# Recognizing the Strands of a Pseudomonas Calcium-Binding Protein

A surface rich in glycine, asparagine, serine and threonine offers little to grip. A partner must draw on backbone hydrogen bonds and make good use of scattered hydrophobic side chains. This was the problem posed by the N-terminal region of a calcium-binding protein from Pseudomonas, approached here with a 77-residue minibinder. All structures and binding outcomes below were computed rather than measured.

Target sequence: MTSNIENLIYTGVGNFSGTGNMLANIINGGTGNDSLDGGLGNDILSGGAGNDTLFGDDGNDILSGGSGSDFLNGAIGDDRVNGGAGDDTMIASDGNDTFQFGAGSGADLIINFDANLVGGQDLLDISAFNITAATFAGNVTIADVGADTLVSIGATDSIRLVGVADATTVTAADFVLAG

Starting binder: DTFSVFVEADGYEVTFTPISDDEVFITVTDDDGNVVLEADVSVDDGVPPLRLFDIPNRPPVDSDLTIIVDDTGRDYR

Co-folded model of the target and the binder:
């Protein structure tokens, strides 16, 4: 099968807006506050530096916010979403989505996270923290905060699961761990 | 507003069609004259500056096609 990937790269310093087609697209916004839409197909979107908005649309997409305060929505399909550094907002949409985090991810929000298997299964991938199943309870705090659940990792990194009112529904099974 | 567009499409013919001072249409064709890529670069009215279009019955392409947009100059290559 011949590759049909079309690469869209912005090299300027201003804000960029890029829209893909029905094929697999790689879209790179660079610096600035960018707006990227993958369209149909399995796309790879990189916001770069700045406060970016990334929309995967249909397909199994890979979204990376980069640095800054980003808004990321994989939409329909089994998506991989990494807010990157800064305080990011991510939408857990239909499908089995994986949200990736590492040291320096900051304070992130996930809206509509599905902790149960009904309607799909979303996962929090914290494997980059080198936390194993054996060390999970000593390194990850899961607590009620108002109407939400807060997942705290160390002093500076957190994931707020908006609208998950009962923190006990979030267990180690919702995570991808090291090793 | 001014912008430059560079297209990497080795083995294909690239055609730039200026629509206005602020918009250029890009067509990439194979040796048989089939269209394999259509794109629009526009800075008019805040609509996305780069948009790709779907190509019905697109023939297979043997390499990735790259469009690079820079927000200075006016160079289409």
């Amino acid at each position: 099968m011949t590759s049909n990937i079309e690469n869209l790269i912005y090299t300027g310093v201003g804000n960029f807006s890029g829209t893909g087609n029905m094929l697999a697209n790689i879209i790179n916004g660079g610096t600035g506050n960018d707006s990227l839409d993958g369209g149909l197909g399995n796309d790879i979107l990189s916001g770069g530096a700045g406060n970016d908005t990334l929309f995967g649309d249909d397909g199994n997409d890979i979204l990376s916010g980069g640095s800054g305060s980003d808004f990321l929505n994989g939409a329909i399909g089994d998506d991989r979403v990494n807010g990157g550094a800064g305080d990011d907002t991510m939408i857990a949409s239909d499908g089995n989505d994986t949200f990736q985090f590492g040291a320096g991810s900051g304070a992130d929000l996930i809206i509509n996270f599905d902790a149960n298997l009904v309607g799909g299964q979303d996962l929090l991938d914290i494997s980059a923290f080198n936390i194993t199943a054996a060390t999970f309870a000593g390194n990850v705090t899961i607590a009620d905060v108002g109407a939400d659940t807060l997942v705290s990792i160390g002093a500076t990194d957190s994931i707020r699961l908006v609208g998950v009112a009962d923190a006990t529904t979030v267990t180690a099974a919702d995570f991808v761990l090291a090793g | 507003d001014t912008f430059s567009v560079f297209v990497e499409a080795d083995g294909y013919e690239v055609t730039f069609t200026p629509i206005s001072d602020d918009e250029v249409f890009i067509t990439v064709t194979d040796d048989d004259g089939n269209v394999v890529l259509e794109a629009d670069v526009s800075v008019d009215d805040g609509v996305p500056p780069l948009r790709l279009f779907d190509i019905p019955n697109r023939p297979p392409v043997d390499s990735d096609l790259t469009i690079i947009v820079d927000d200075t100059g006016r160079d289409y290559r």

In the starting model, binder strand 5 paired with the target backbone at S17 and T19, while strand 6 paired along target I5 to T11. Binder loops added polar contacts, including a salt bridge from R58 to target E6. Each variant carried one mutation in the binder and was compared with the current lead, initially the starting design.

## Strand 5

L52→Y left the binder's predicted hold on the target far looser than the current lead's. The leucine had nestled among target E6, L8, G20 and N21, with its backbone hydrogen-bonded to T19. With tyrosine, no reliable complex emerged. A rigid, hydroxyl-tipped ring was probably too large for a space floored partly by glycine backbone, and leucine stayed.

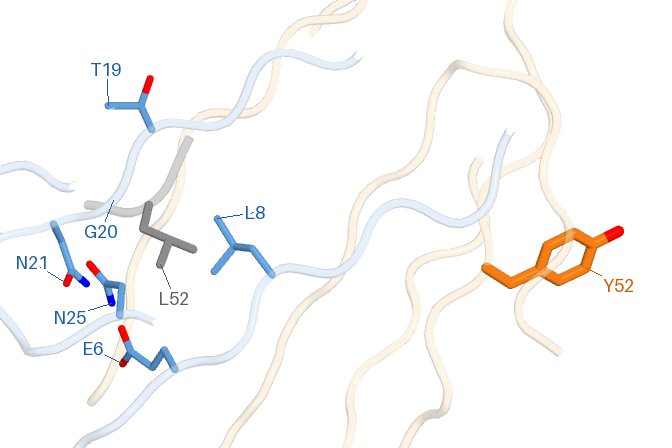
L52→Y, with the variant laid onto the earlier pose near target E6, L8, G20 and N21; the old side chain is gray, the new one orange and the target's residues blue. The close-ups each come from a single predicted structure, whose polar contacts are dashed; the discussion ignores those that don't recur across predictions.

In terms of predicted binding, P48→R made the binder superior to the current lead. Proline had simply rested against target S17, whereas arginine lay against Y10 and formed backbone hydrogen bonds with N15 and S17. Proline lacks an amide hydrogen, so replacing it plausibly extended the strand pairing, while arginine's long side chain suited an aromatic neighbor. This variant became the current lead.

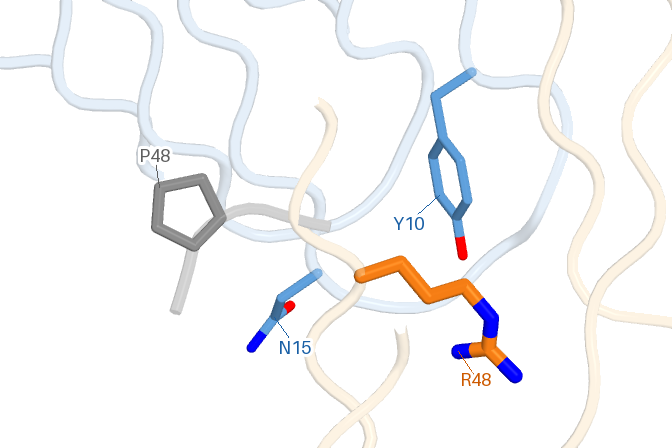
P48→R near target Y10 and N15, with the old binder laid onto the new pose.

The computed effect of F53→Y on binding was neutral. Both residues hydrogen-bonded to target N21 through their backbone, so the added hydroxyl apparently had little to contribute. Phenylalanine was kept.

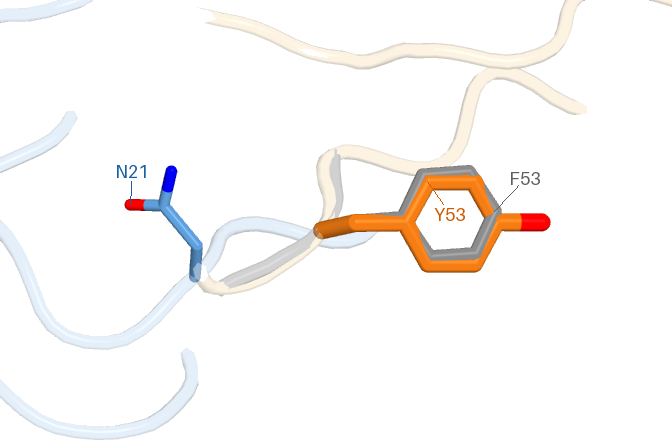
F53→Y beside target N21.

R48→E gave a binder predicted to be far looser than the current lead. Glutamate kept the backbone bond to target N15 but lost both the bond to S17 and the contact with Y10. An available amide hydrogen therefore seemed insufficient at this position. Arginine's reach probably mattered, as perhaps did its positive charge against an acidic target, and it was retained.

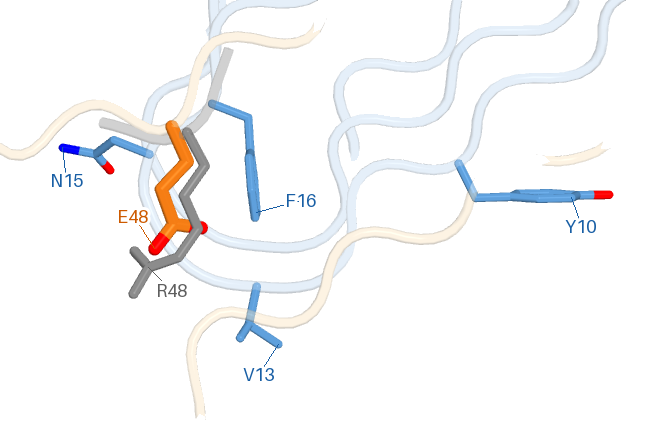
R48→E among target Y10, V13, N15 and F16.

## Strand 6 and its approach loop

I67→Y weakened the predicted interaction with the target severely. Isoleucine had made backbone hydrogen bonds with target N7 and I9, in the middle of the paired strand, and the tyrosine variant could not be placed with confidence. The contacts did not reveal why, although a hydroxyl without a bonding partner was one possibility. The mutation was dropped.

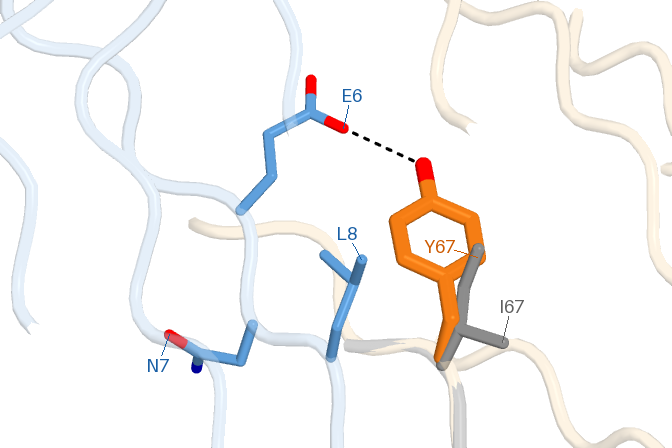
I67→Y near target E6, N7 and L8.

With D62→L introduced, predicted affinity fell sharply. The loop aspartate had only grazed target M1, T2 and S3, yet the variant yielded no dependable binding mode. Such faint contacts could not explain the loss. Aspartate, which often stabilizes turns, may have shaped the binder's own loop, and it stayed.

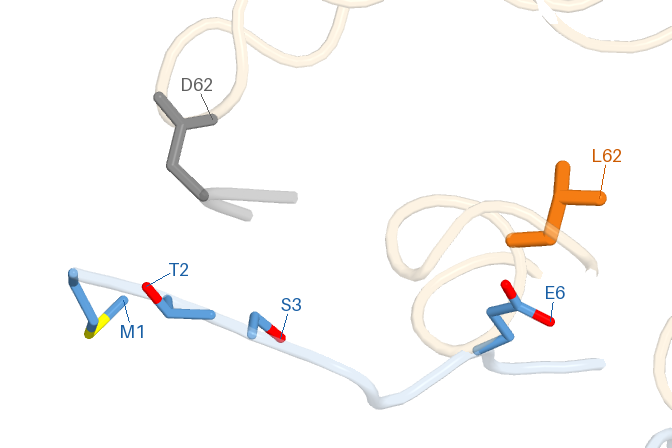
D62→L, with the variant laid onto the earlier pose near target M1, T2, S3 and E6.

## Strand 5 beside target F16 to T19

P49→G tightened the modelled hold on the target relative to the current lead. Proline had by now only brushed target S17, and glycine did little more, skimming F16 and S17. Nearby, however, binder V47 gained a contact with target F16, while L37 lost one with E6. Removing the proline ring presumably let the strand settle so that valine met the aromatic side chain. The new lead carried both R48 and G49.

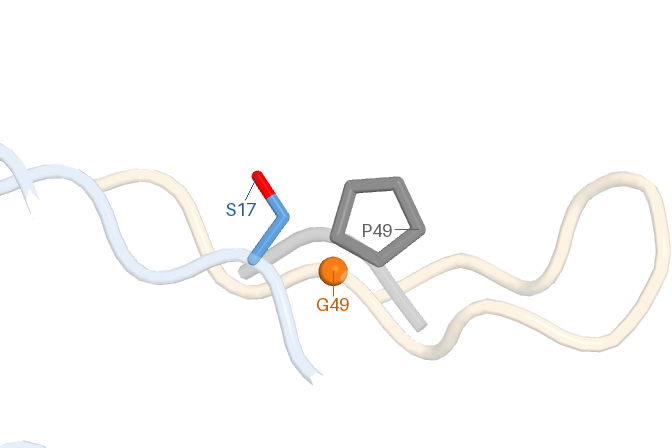
P49→G beside target S17.

As far as predicted binding went, R51→Q put the binder on par with the current lead. Glutamine leaned on target T19 just as arginine had, suggesting that this contact needed no positive charge. Arginine remained.

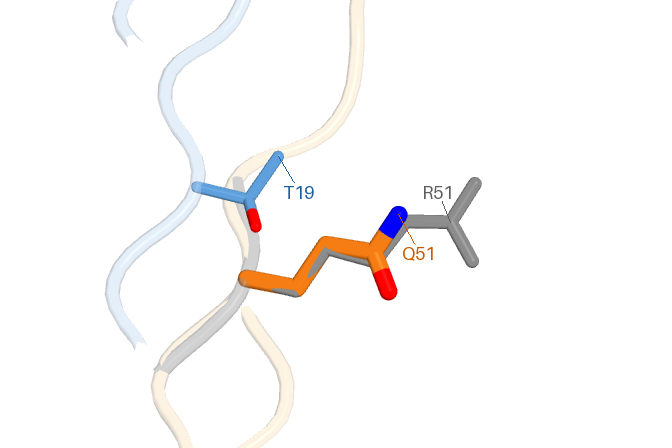
R51→Q beside target T19.

## Along strand 6

L65→M had a neutral effect on computed binding. Methionine preserved the backbone hydrogen bonds with target I5 and N7, and one flexible hydrophobic side chain seemed to serve as well as the other. The lead was unchanged.

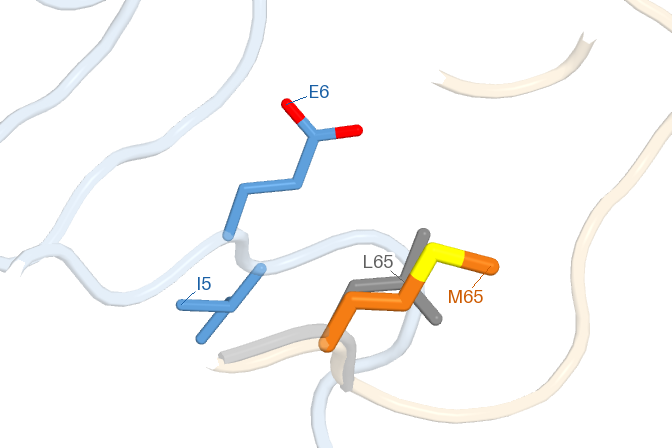
L65→M near target I5 and E6.

D70→K produced a binder likely to be about as tight as the current lead. Aspartate's hydrogen bond to target T11 gave way to a glancing lysine contact, and neighboring binder D71 lost its hydrogen bond to target Y10. Neither bond appeared essential, but the charge reversal brought no gain and was not adopted.

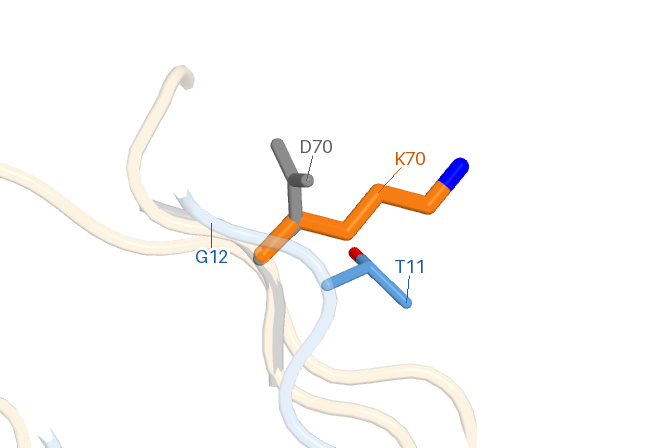
D70→K near target T11 and G12.

V69→W greatly weakened the modelled interaction. Tryptophan kept valine's backbone bonds with target I9 and T11 and its contact with Y10, and it also reached F16. Binder R48 gained contact with F16 and a hydrogen bond to Y10, and L37 again met target E6. However, binder V47 lost target N15 and F16, and D70 lost its bond to T11. The large indole probably displaced V47, a cost that the new contacts did not repay. Valine stayed.

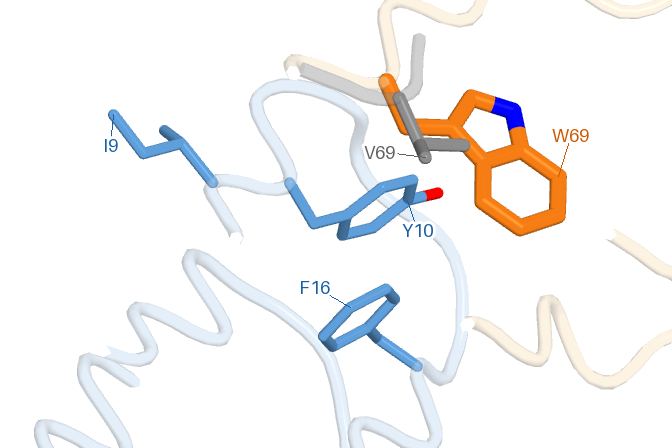
V69→W near target I9, Y10 and F16.

With V69→F, predicted affinity also fell, though less steeply. Phenylalanine likewise kept valine's contacts and reached target F16. Binder R48 gained F16 and L37 gained E6, while V47 again parted from N15 and F16. This time the bond from D70 to target T11 survived. A smaller ring causing milder crowding would fit the result, and this mutation too was set aside.

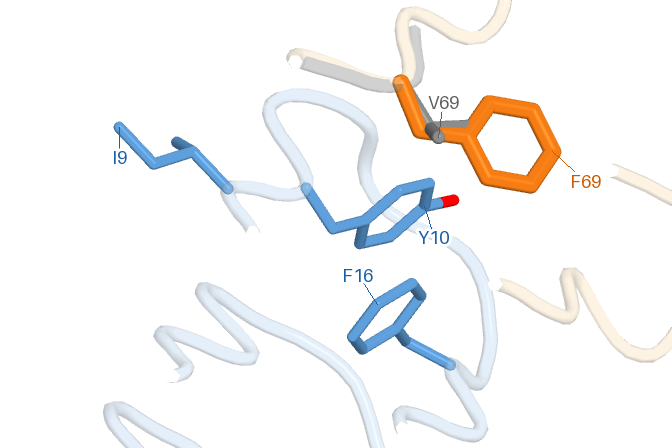
V69→F near target I9, Y10 and F16.

I67→F left the predicted hold much as it was in the current lead. The backbone bonds with target N7 and I9 persisted. Binder L37 and L65 gained contact with target E6, while F53 lost its bond to N21 and T66 its contact with I9. Since a ring was tolerated, tyrosine's earlier penalty probably came from its hydroxyl, through polarity or added length. Isoleucine was kept.

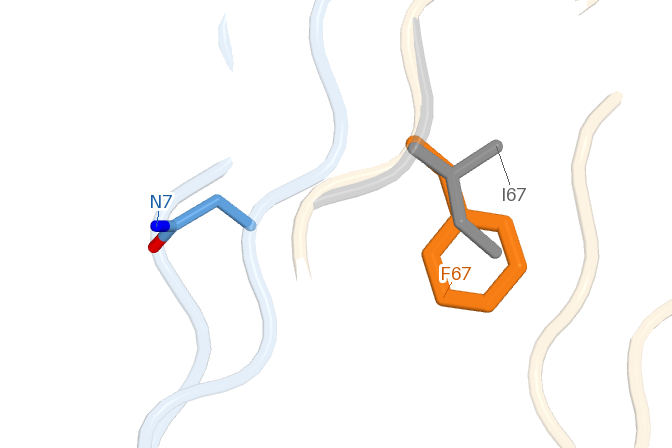
I67→F beside target N7.

## The flanking loops and adjoining strand 6

For binding the target, D54→V was predicted to make the binder far inferior to the current lead. This loop aspartate had lain against target M22 and hydrogen-bonded to its backbone. Valine's side chain could not make that bond, and the variant had no convincing docked arrangement. The carboxylate probably anchored this end of the interface, and it was retained.

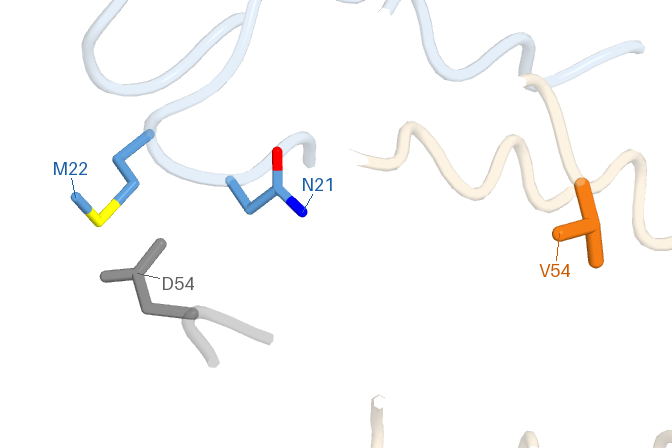
D54→V, with the variant laid onto the earlier pose near target N21 and M22.

The effect of I68→A on predicted binding was neutral. Isoleucine had pressed against target I9, which alanine scarcely reached, so this hydrophobic contact seemed to contribute little. The lead kept isoleucine.

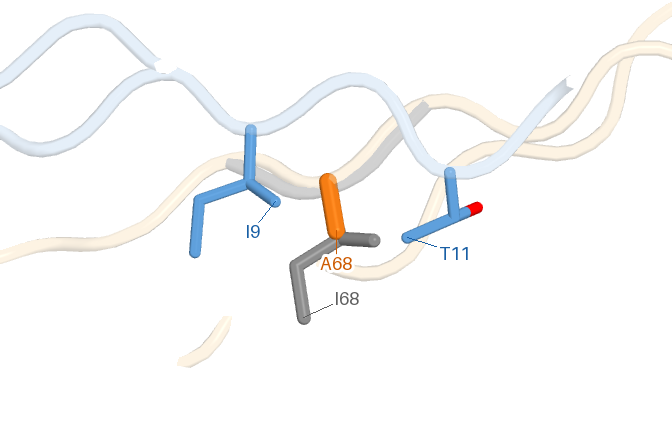
I68→A near target I9 and T11.

D71→L yielded a binder expected to be much looser than the current lead. Aspartate had fitted against target Y10 and G12, hydrogen-bonding to Y10 and to the backbone of V13. Leucine only skimmed these residues, although binder L37 regained target E6. Because the Y10 bond had vanished without penalty in D70→K, the V13 bond and the close fit were the likelier critical losses. Aspartate stayed.

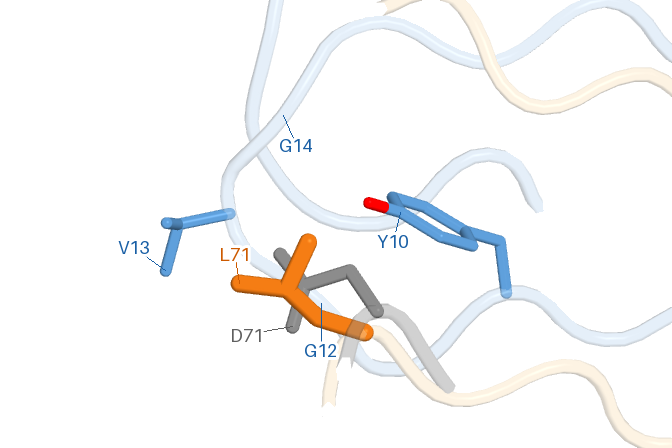
D71→L near target Y10, G12, V13 and G14.

With V69→L introduced, computed affinity held steady. Leucine kept valine's contacts and reached target F16, as the aromatic residues had, but left binder V47 in place. This supported the inference that their penalty arose from crowding, and suggested that touching F16 from here brought little by itself. The lead was unchanged.

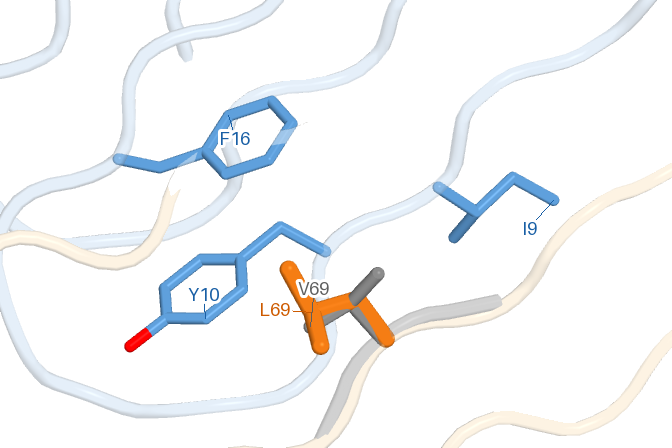
V69→L near target I9, Y10 and F16.

## The assembled interface

The best design overall was P48→R/P49→G. It was predicted to bind far better than the starting design, and its interface was modelled with confidence.

Final binder: DTFSVFVEADGYEVTFTPISDDEVFITVTDDDGNVVLEADVSVDDGVRGLRLFDIPNRPPVDSDLTIIVDDTGRDYR

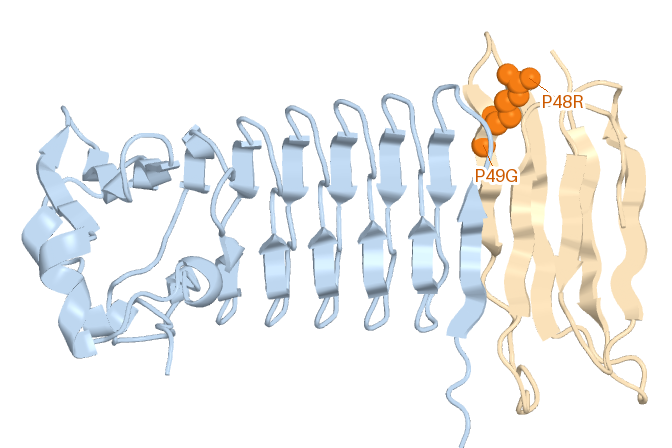
The whole final complex, with the target pale blue, the binder pale orange and the side chains that differ from the start as orange spheres.

The predictions favored a binder that paired its backbone with two target strands: binder R48, L50 and L52 along target N15 to T19, and L65, I67 and V69 along I5 to T11. Arginine at binder position 48, beside target Y10, and glycine at 49 were preferred to prolines, with V47 free to meet target F16. Position 52 favored leucine over tyrosine, 67 accepted isoleucine or phenylalanine, and 69 did best with valine or leucine.

In the loops, the predictions favored aspartates at 54 and 71, where they bonded to the target backbone, and at 62, for less evident reasons. Positions 51, 53, 65, 68 and 70 tolerated the single substitutions tried. The choices to avoid were glutamate at 48, tyrosine at 52 or 67, aromatic rings at 69, and hydrophobic replacements for those three loop aspartates.